Q: What is the target, and where does the binder sit?

A: It is a bacterial DUF429 domain-containing protein, or possibly one domain of it. The binder, a nanobody, sits on a mostly helical surface. All structures and binding outcomes here are computed predictions, not laboratory measurements.

Q: The target sequence is: MATARERTIRALAAAGRPSCVGIDLAGVERRETGVAVLVDGRLELLTSAGPDAEILALATLAGPGGTVAINSPLTRPLGRCCLEDDCPCRDDPGTRSRQLERELARMRVPALATALLKVLARRGERIATAMRGAGIEPIEVYPYATLRLLGLPTAGKKTADGRRRIRRALKPLVPGLDRQHASEHRLDAIVCAYTAQLWREGRARAVGVPEEGLMIIPAATDLVPESKRRG

The starting nanobody is: QVQLQESGGGLVQAGGSLRLSCAASGSISNIFMTGWYRQAPGKQRELLASIDILDITLYADSVKDRFTISRDNAKNTVYLQINSLKPEDTAVYYCNSLKLDSSGNTVHYWGQGTQVTVSS

Backbone model:
């Protein structure tokens, strides 16, 4: 017997429309990874996944011409072959961040250095590599950066009140978003997919350098001046 | 290791149909996607259809109205129903499975192929 989720997935696959797939990647398979699919700007699927194989399968819903956006570091700082503190590939083992993270800091968007997110970053790199093997080129996004730069609420995602404020702010931007209980991971997946949508629409830009990895954030024309951000 | 065995090819008149089978054996637990490809002489191998562990199917535009991919998990077999066959569909048809290895890399496994010949 097919579940509502299974029916929705089959319908999306059959339609074959270019879609934005947002993934809020967990560091381990046992924790919730959020997955959202936007088609023509409308939220059509909001679900969760655990195993890498399930995440890869859901990513194919983007289809030809679609975009997959992942909340995870997908690359390492230049000069590293691993994320270990004692990485043998560099003369300076202290290098822990990518240029994109430093650019975000200069924009007053806090981001942890990639090396401080070892478990997540290792999985992200593995997932991106597997996606490329399946013909999918994902983009890296950061839901906090997207929300912050658009002047939307960012606080309290672990509380029902905080999630409600974020959901209300997203509703005008993402048709089809229901009021019901989305986990923090599913909300972040929606923001990932929305960032992919901005990218496809030419309303996003890259930070970092191509040889080290890029992150996609809202373009300057959509940014809220810092003096006008209220929370 | 994964072994893929295609079957169901043959000679068929234009307008006819065939059902191709891809039976998988060996270490199949981490296969997440299986696809059907074809290659005509002098041409590049082209993807026709794929199906994954969530039953998400994708089709090339050239075949999506005529070909149907399906899976029987009990038999570890993926099928390609190919209808309204044309002489242009003459090719060797290959099955390919994508598997994640223990390091998380995507590994491709190919069958030996099955010949489909469509006479006018």
């Amino acid at each position: 017997m097919a579940t509502a989720r299974e029916r929705t997935i089959r319908a999306l696959a059959a339609a074959g429309r270019p879609s934005c797939v947002g993934i809020d990647l967990a560091g381990v398979e046992r924790r919730e990874t959020g997955v959202a699919v936007l088609v023509d700007g409308r939220l059509e699927l909001l679900t969760s996944a655990g195993p890498d194989a399930e995440i890869l399968a859901l990513a194919t819903l983007a289809g030809p011409g679609g975009t997959v956006a992942i909340n995870s570091p997908l690359t390492r700082p230049l000069g590293r072959c691993c994320l270990e503190d004692d990485c043998p590939c560099r003369d300076d083992p202290g290098t822990r961040s990518r240029q994109l993270e430093r650019e975000l800091a200069r924009m007053r968007v806090p981001a942890l250095a990639t090396a401080l997110l070892k478990v997540l970053a290792r999985r992200g790199e593995r997932i991106a590599t597997a996606m490329r093997g399946a013909g999918i080129e994902p983009i890296e996004v950061y839901p906090y950066a997207t929300l912050r730069l658009l002047g939307l609420p960012t606080a309290g995602k672990k509380t029902a009140d905080g999630r409600r404020r974020i959901r209300r702010a997203l509703k005008p931007l993402v048709p089809g978003l229901d009021r019901q209980h989305a986990s923090e991971h599913r909300l972040d997946a929606i923001v990932c997919a929305y960032t992919a949508q901005l990218w496809r629409e030419g309303r996003a830009r890259a930070v970092g350098v191509p040889e080290e990895g890029l992150m996609i954030i809202p373009a300057a024309t959509d940014l809220v001046p810092e003096s006008k951000r209220r929370g | 290791q994964v072994q893929l065995q295609e079957s169901g090819g043959g000679l068929v008149q234009a307008g006819g149909s065939l059902r191709l089978s891809c039976a998988a054996s060996g270490s199949i637990s981490n296969i997440f996607m299986t696809g059907w490809y074809r290659q005509a002489p002098g041409k590049q191998r082209e993807l026709l259809a794929s199906i994954d562990i969530l039953d998400i199917t994708l089709y090339a535009d050239s075949v999506k109205d005529r070909f149907t991919i399906s899976r029987d998990n009990a038999k570890n077999t993926v099928y390609l129903q190919i209808n309204s066959l044309k002489p242009e569909d003459t090719a060797v048809y290959y099955c390919n499975s994508l598997k994640l290895d223990s390091s998380g890399n995507t590994v491709h496994y190919w069958g030996q192929g099955t010949q489909v010949t469509v006479s006018s």

With residues numbered sequentially along each chain, not by an antibody scheme, how do they meet?

A: The binder's CDR1 residue F32 rests on target A53 and L56. CDR2 covers the target helix running from A53 to L61, and reaches I9 and A13. CDR3 lies against target D52, A53 and L56, and against A130, G133 and A134 on another helix.

Q: What does I53D do in CDR2?

A: The design is predicted to bind far worse. Binder I53 lies against target A53, whereas the variant has no reliable pose. Aspartate probably suits that nonpolar contact poorly, especially with the acidic target E54 nearby.

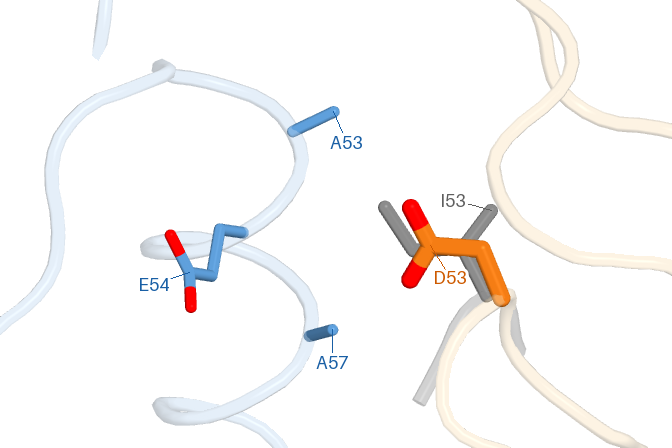
I53D overlaid on the earlier pose near target A53, E54 and A57, with the old side chain gray, the new one orange and target residues blue. Only one of the repeated predictions is pictured each time, with dashes for its possible hydrogen bonds; the text goes by what most predictions agree on, which may be fewer bonds.

Q: What about I28T/L58H/S102P, one substitution in each CDR?

A: Predicted binding improves, making this the running best. Binder L58 only grazes target T60, but histidine rests against it and hydrogen bonds to both its side chain and backbone. Positions 28 and 102 make no lasting target contact before or after. Histidine is the likeliest contributor, though it is not tested alone.

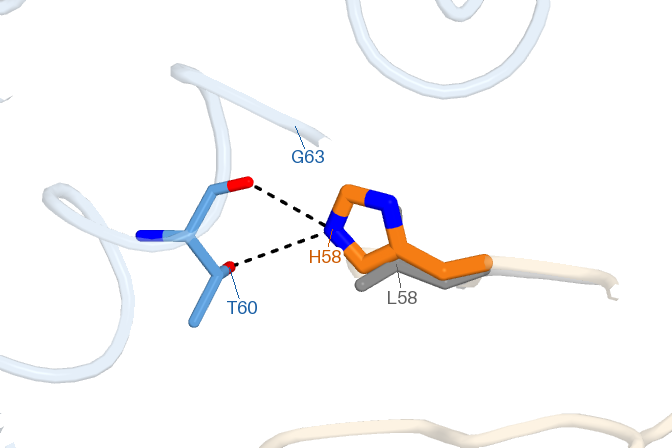
L58H with target T60 and G63.

Q: And I53D/L54I/N105S on that design?

A: Predicted binding is greatly reduced. Binder I53 and L54 normally cover target A53, A57 and L58, while N105 in CDR3 brushes T129. No dependable pose emerges, and I53D, already damaging alone, could be enough to explain that.

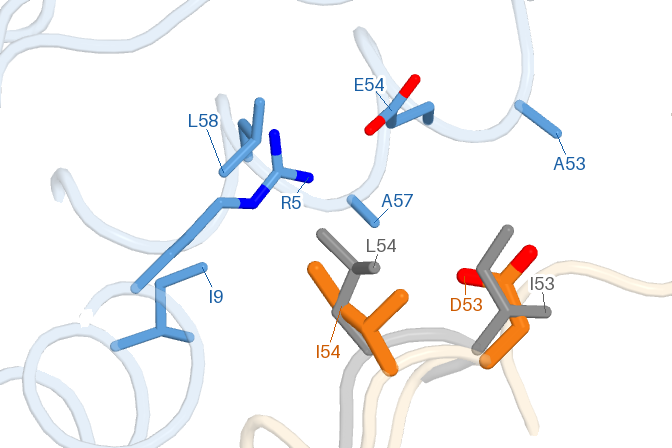
L54I and I53D overlaid on the earlier pose, near target A53, E54, A57 and L58.

Q: How does I53D/G104S/T106N fare?

A: It is predicted to bind much worse. In the running best, CDR3's G104 skims target R126 and A130, and T106 hydrogen bonds to the A130 backbone. The variant's placement is uncertain, and with I53D present, the effect of the CDR3 substitutions cannot be separated.

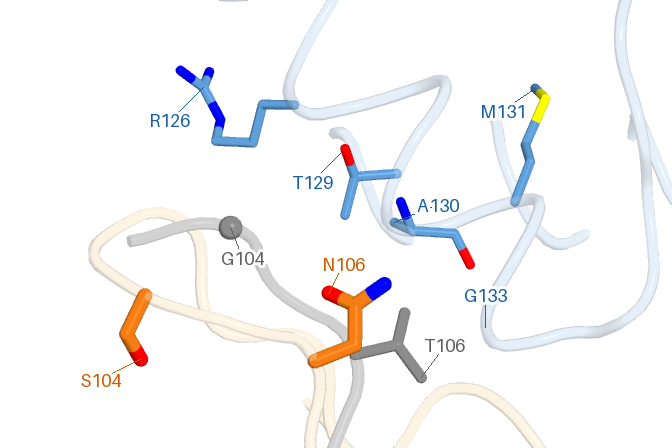
T106N and G104S overlaid on the earlier pose, near target R126, A130 and G133.

Q: What happens with T106V?

A: Predicted binding is reduced. Valine resembles threonine in shape but lacks its hydroxyl. It still touches target G133 but loses the hydrogen bond and packing with A130. Elsewhere, binder G104 gains a backbone hydrogen bond to A130 and L54 meets target E54. However, binder D52 loses its hydrogen bond to T60, H58 its packing on T60, and L98 its contact with A134. These wider shifts may account for the loss.

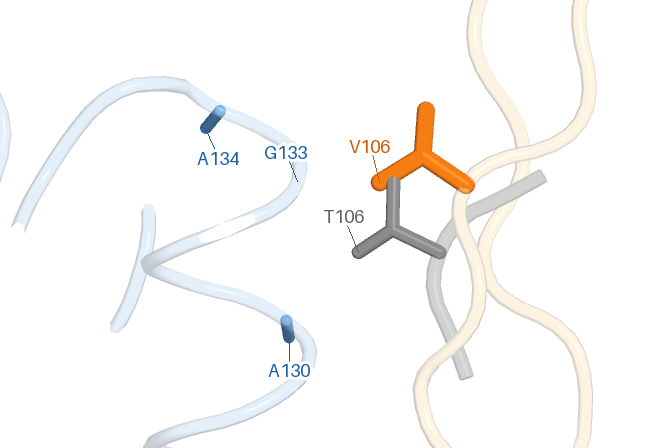
T106V with target A130, G133 and A134.

Q: And S103V, in CDR3?

A: Predicted binding is essentially unchanged. Serine and valine both only brush target R126, so the added nonpolar surface probably has little to cover.

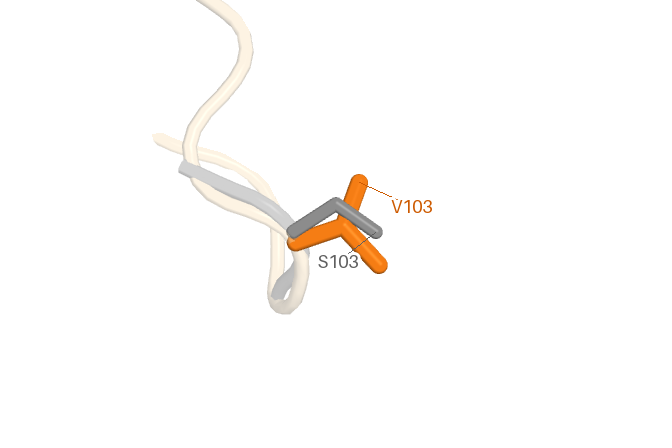
S103V, with no target residue close enough to draw.

Q: What does T57I do in CDR2?

A: The design is predicted to bind about as well as the running best. Either side chain merely grazes target A13, which suggests a peripheral position.

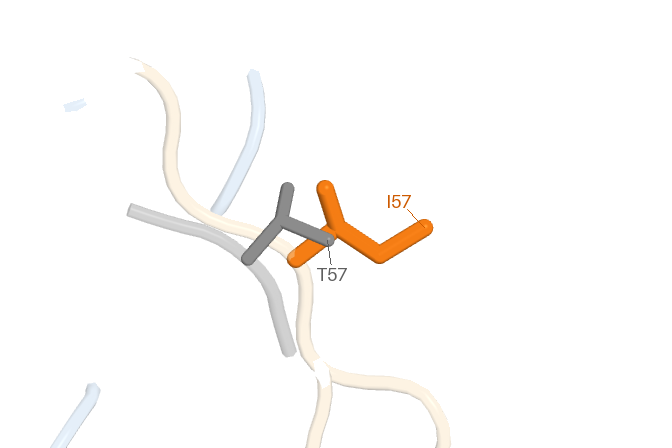
T57I, with no target residue near enough to show.

Q: What about D55S/I56P/L100Y?

A: Predicted binding falls sharply, and the pose is unresolved. Binder D55 has no lasting contact, but I56 nestles against target I9, A13 and L61, and L100 against target D52, A53 and L56. Proline could distort CDR2 and tyrosine could crowd the CDR3 contact, but neither is tested alone.

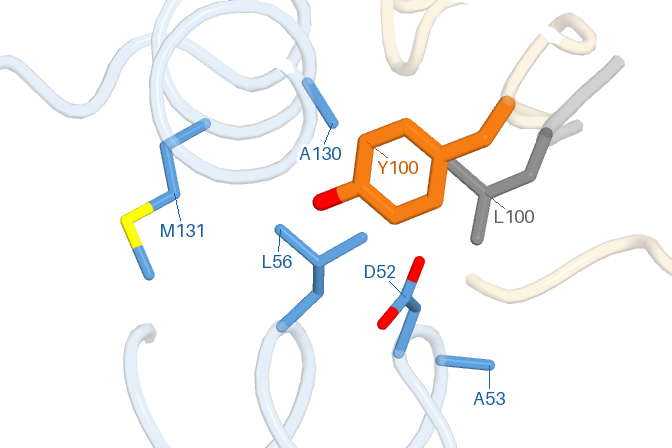
L100Y overlaid on the earlier pose, near target D52, A53 and L56.

Q: How does S103D fare?

A: Predicted binding stays about the same. Aspartate could in principle pair with target R126, but like serine it hardly reaches it. Binder L54 picks up a contact with target E54, to no evident benefit.

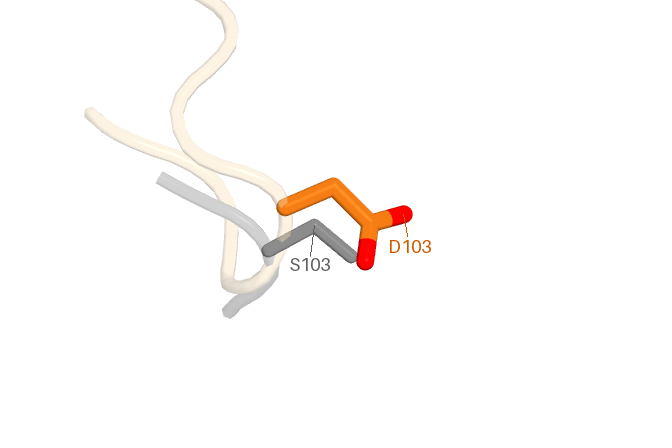
S103D, with no target residue within drawing range.

Q: And D52N/S103D/T106V?

A: This design is predicted to bind better and becomes the running best. Like aspartate, binder N52 touches target A57 and hydrogen bonds to T60, but it adds a hydrogen bond to the A57 backbone. Its amide can donate to a carbonyl, which a carboxylate cannot. D103 still grazes R126, and V106 loses threonine's hydrogen bond but here packs against both A130 and G133. Since S103D alone is neutral and T106V alone is unfavorable, D52N probably drives the gain, although the substitutions may depend on one another.

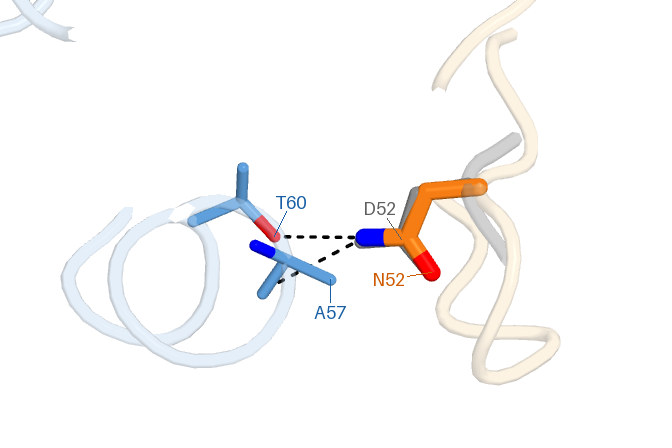
D52N with target A57 and T60.

Q: What does I53K/L54M/T57R do to that design?

A: Predicted binding is far worse, with no trustworthy pose. Long, flexible side chains, two of them charged, replace those lying on target A53, A57 and L58 and skimming A13. Disrupted nonpolar packing is plausible, but no single substitution can be blamed.

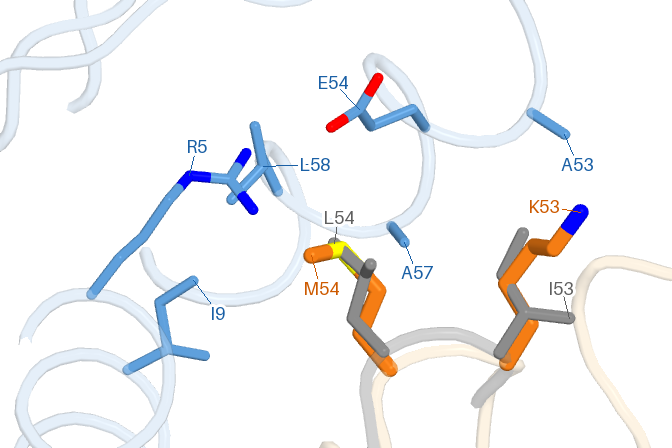
L54M and I53K near target A53, E54, A57 and L58.

Q: What about L54I alone?

A: The design is predicted to bind much worse. Isoleucine still touches target A57 and L58, while binder F32 gains a contact with target A53 and L98 loses A134. These changes hardly explain so large a drop. Isoleucine branches closer to the backbone than leucine, so shape may matter here as well as hydrophobicity.

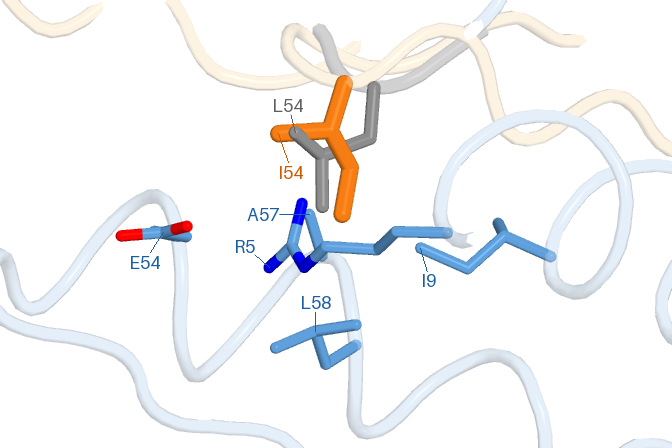
L54I with target R5, I9, A57 and L58.

Q: And F32L/L54F/N105H?

A: Predicted binding is greatly reduced. In the running best, binder F32 bridges target L56 and A134, L54 covers A57 and L58, and N105 brushes T129. The variant cannot be placed reliably. Shrinking one nonpolar contact while enlarging another may spoil the fit, though the individual effects are unknown.

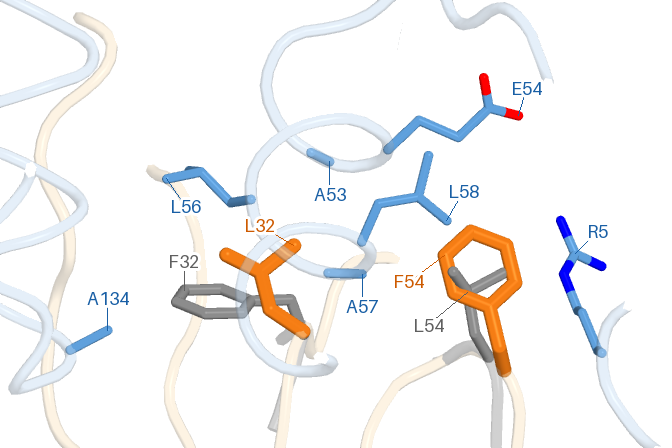
L54F and F32L near target L56, A57, L58 and A134.

Q: How does I53Q fare?

A: It is predicted to bind far worse. Glutamine keeps the contact with target A53 and even hydrogen bonds to its backbone, so the contacts alone do not explain the loss. Together with I53D, this suggests that the position prefers a nonpolar side chain.

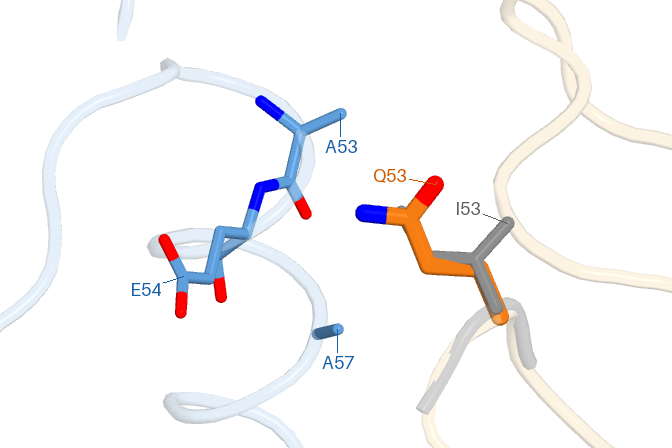
I53Q with target A53, E54 and A57.

Q: What happens with L54E?

A: Predicted binding drops steeply. The binder's glutamate still lies on target A57 and L58 and forms a salt bridge with R5, while F32 gains a contact with target A53. But the new charge also sits close to the target's own E54. Repulsion and the loss of leucine's nonpolar shape probably outweigh the salt bridge.

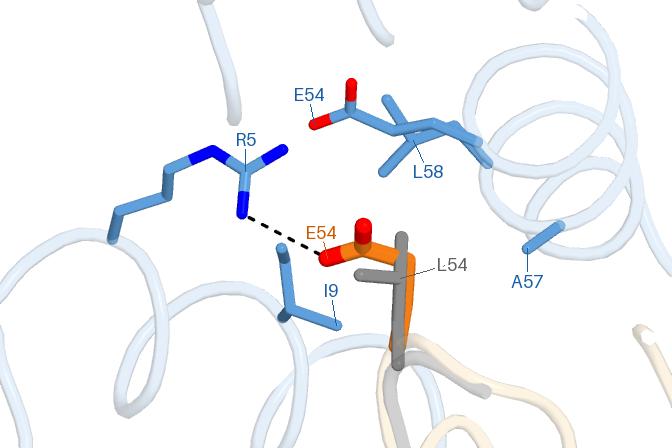
L54E with target R5, E54, A57 and L58.

Q: And V107I, in CDR3?

A: Predicted binding improves, and this becomes the running best. Neither residue has a lasting target contact, but binder G104 gains a backbone hydrogen bond with the backbone of target A130. The larger side chain may help indirectly by adjusting the loop.

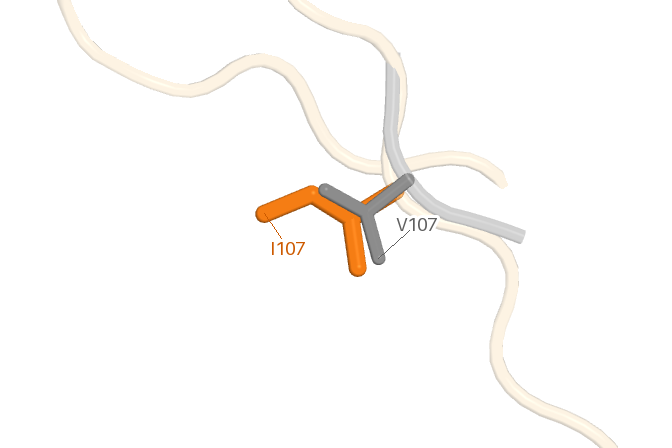
V107I, with no target residue close enough to draw.

Q: What does D101M do in the same loop?

A: The design is predicted to bind better, so it takes over as the running best. Neither aspartate nor methionine makes steady contact with the target, so the contacts offer no explanation.

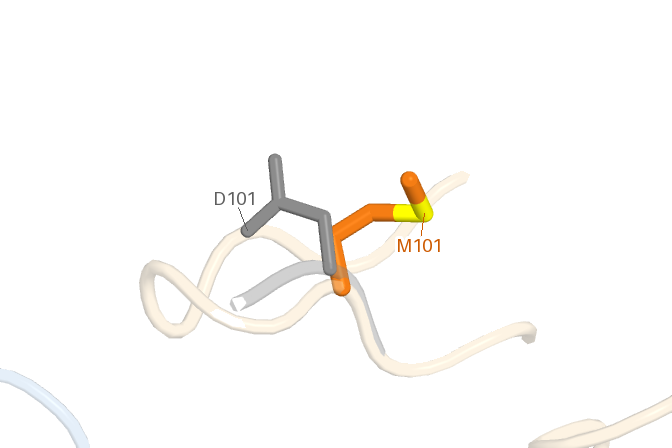
D101M, with no target residue near enough to show.

Q: Which design is best overall?

A: The one carrying I28T/D52N/L58H/D101M/S102P/S103D/T106V/V107I. It is predicted to bind far better than the start, with a confidently modelled interface.

Its sequence is: QVQLQESGGGLVQAGGSLRLSCAASGSTSNIFMTGWYRQAPGKQRELLASINILDITHYADSVKDRFTISRDNAKNTVYLQINSLKPEDTAVYYCNSLKLMPDGNVIHYWGQGTQVTVSS

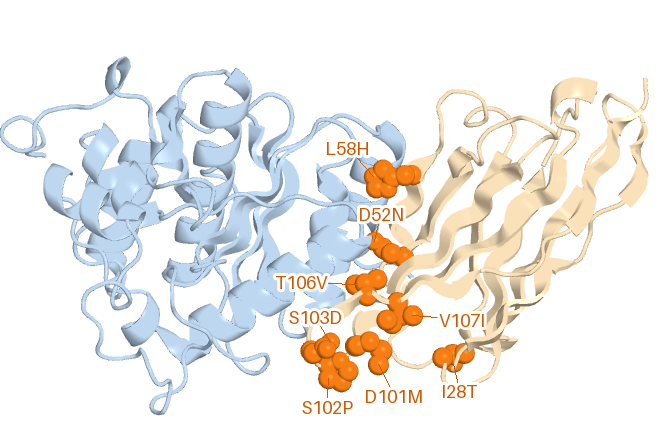
The final complex, with the target pale blue, the binder pale orange and side chains that differ from the start as orange spheres.

Q: What does this target want from a binder?

A: The predictions favor a closely fitted nonpolar core, with binder I53 on target A53 and binder L54 on target A57 and L58. Around it, binder F32 bridges target L56 and A134, I56 meets I9 and L61, L98 meets A134, and L100 covers target D52, A53 and L56. These surrounding residues are never varied alone, so their exact requirements are less certain.

Beside that core, the predictions favor hydrogen-bonding side chains: binder N52 for target T60 and the A57 backbone, and H58 for the T60 backbone. In CDR3, binder G104 and H108 bond to the backbones of target A130 and G133. V106 packs on both, although it is favorable only as part of a combination. Binder positions 57 and 103 tolerate the substitutions tried, while I107 and M101 help without steady target contact.

The predictions argue against polar or charged residues at binder positions 53 and 54, even when they add a hydrogen bond or salt bridge, and against replacing L54 with even a close relative such as isoleucine.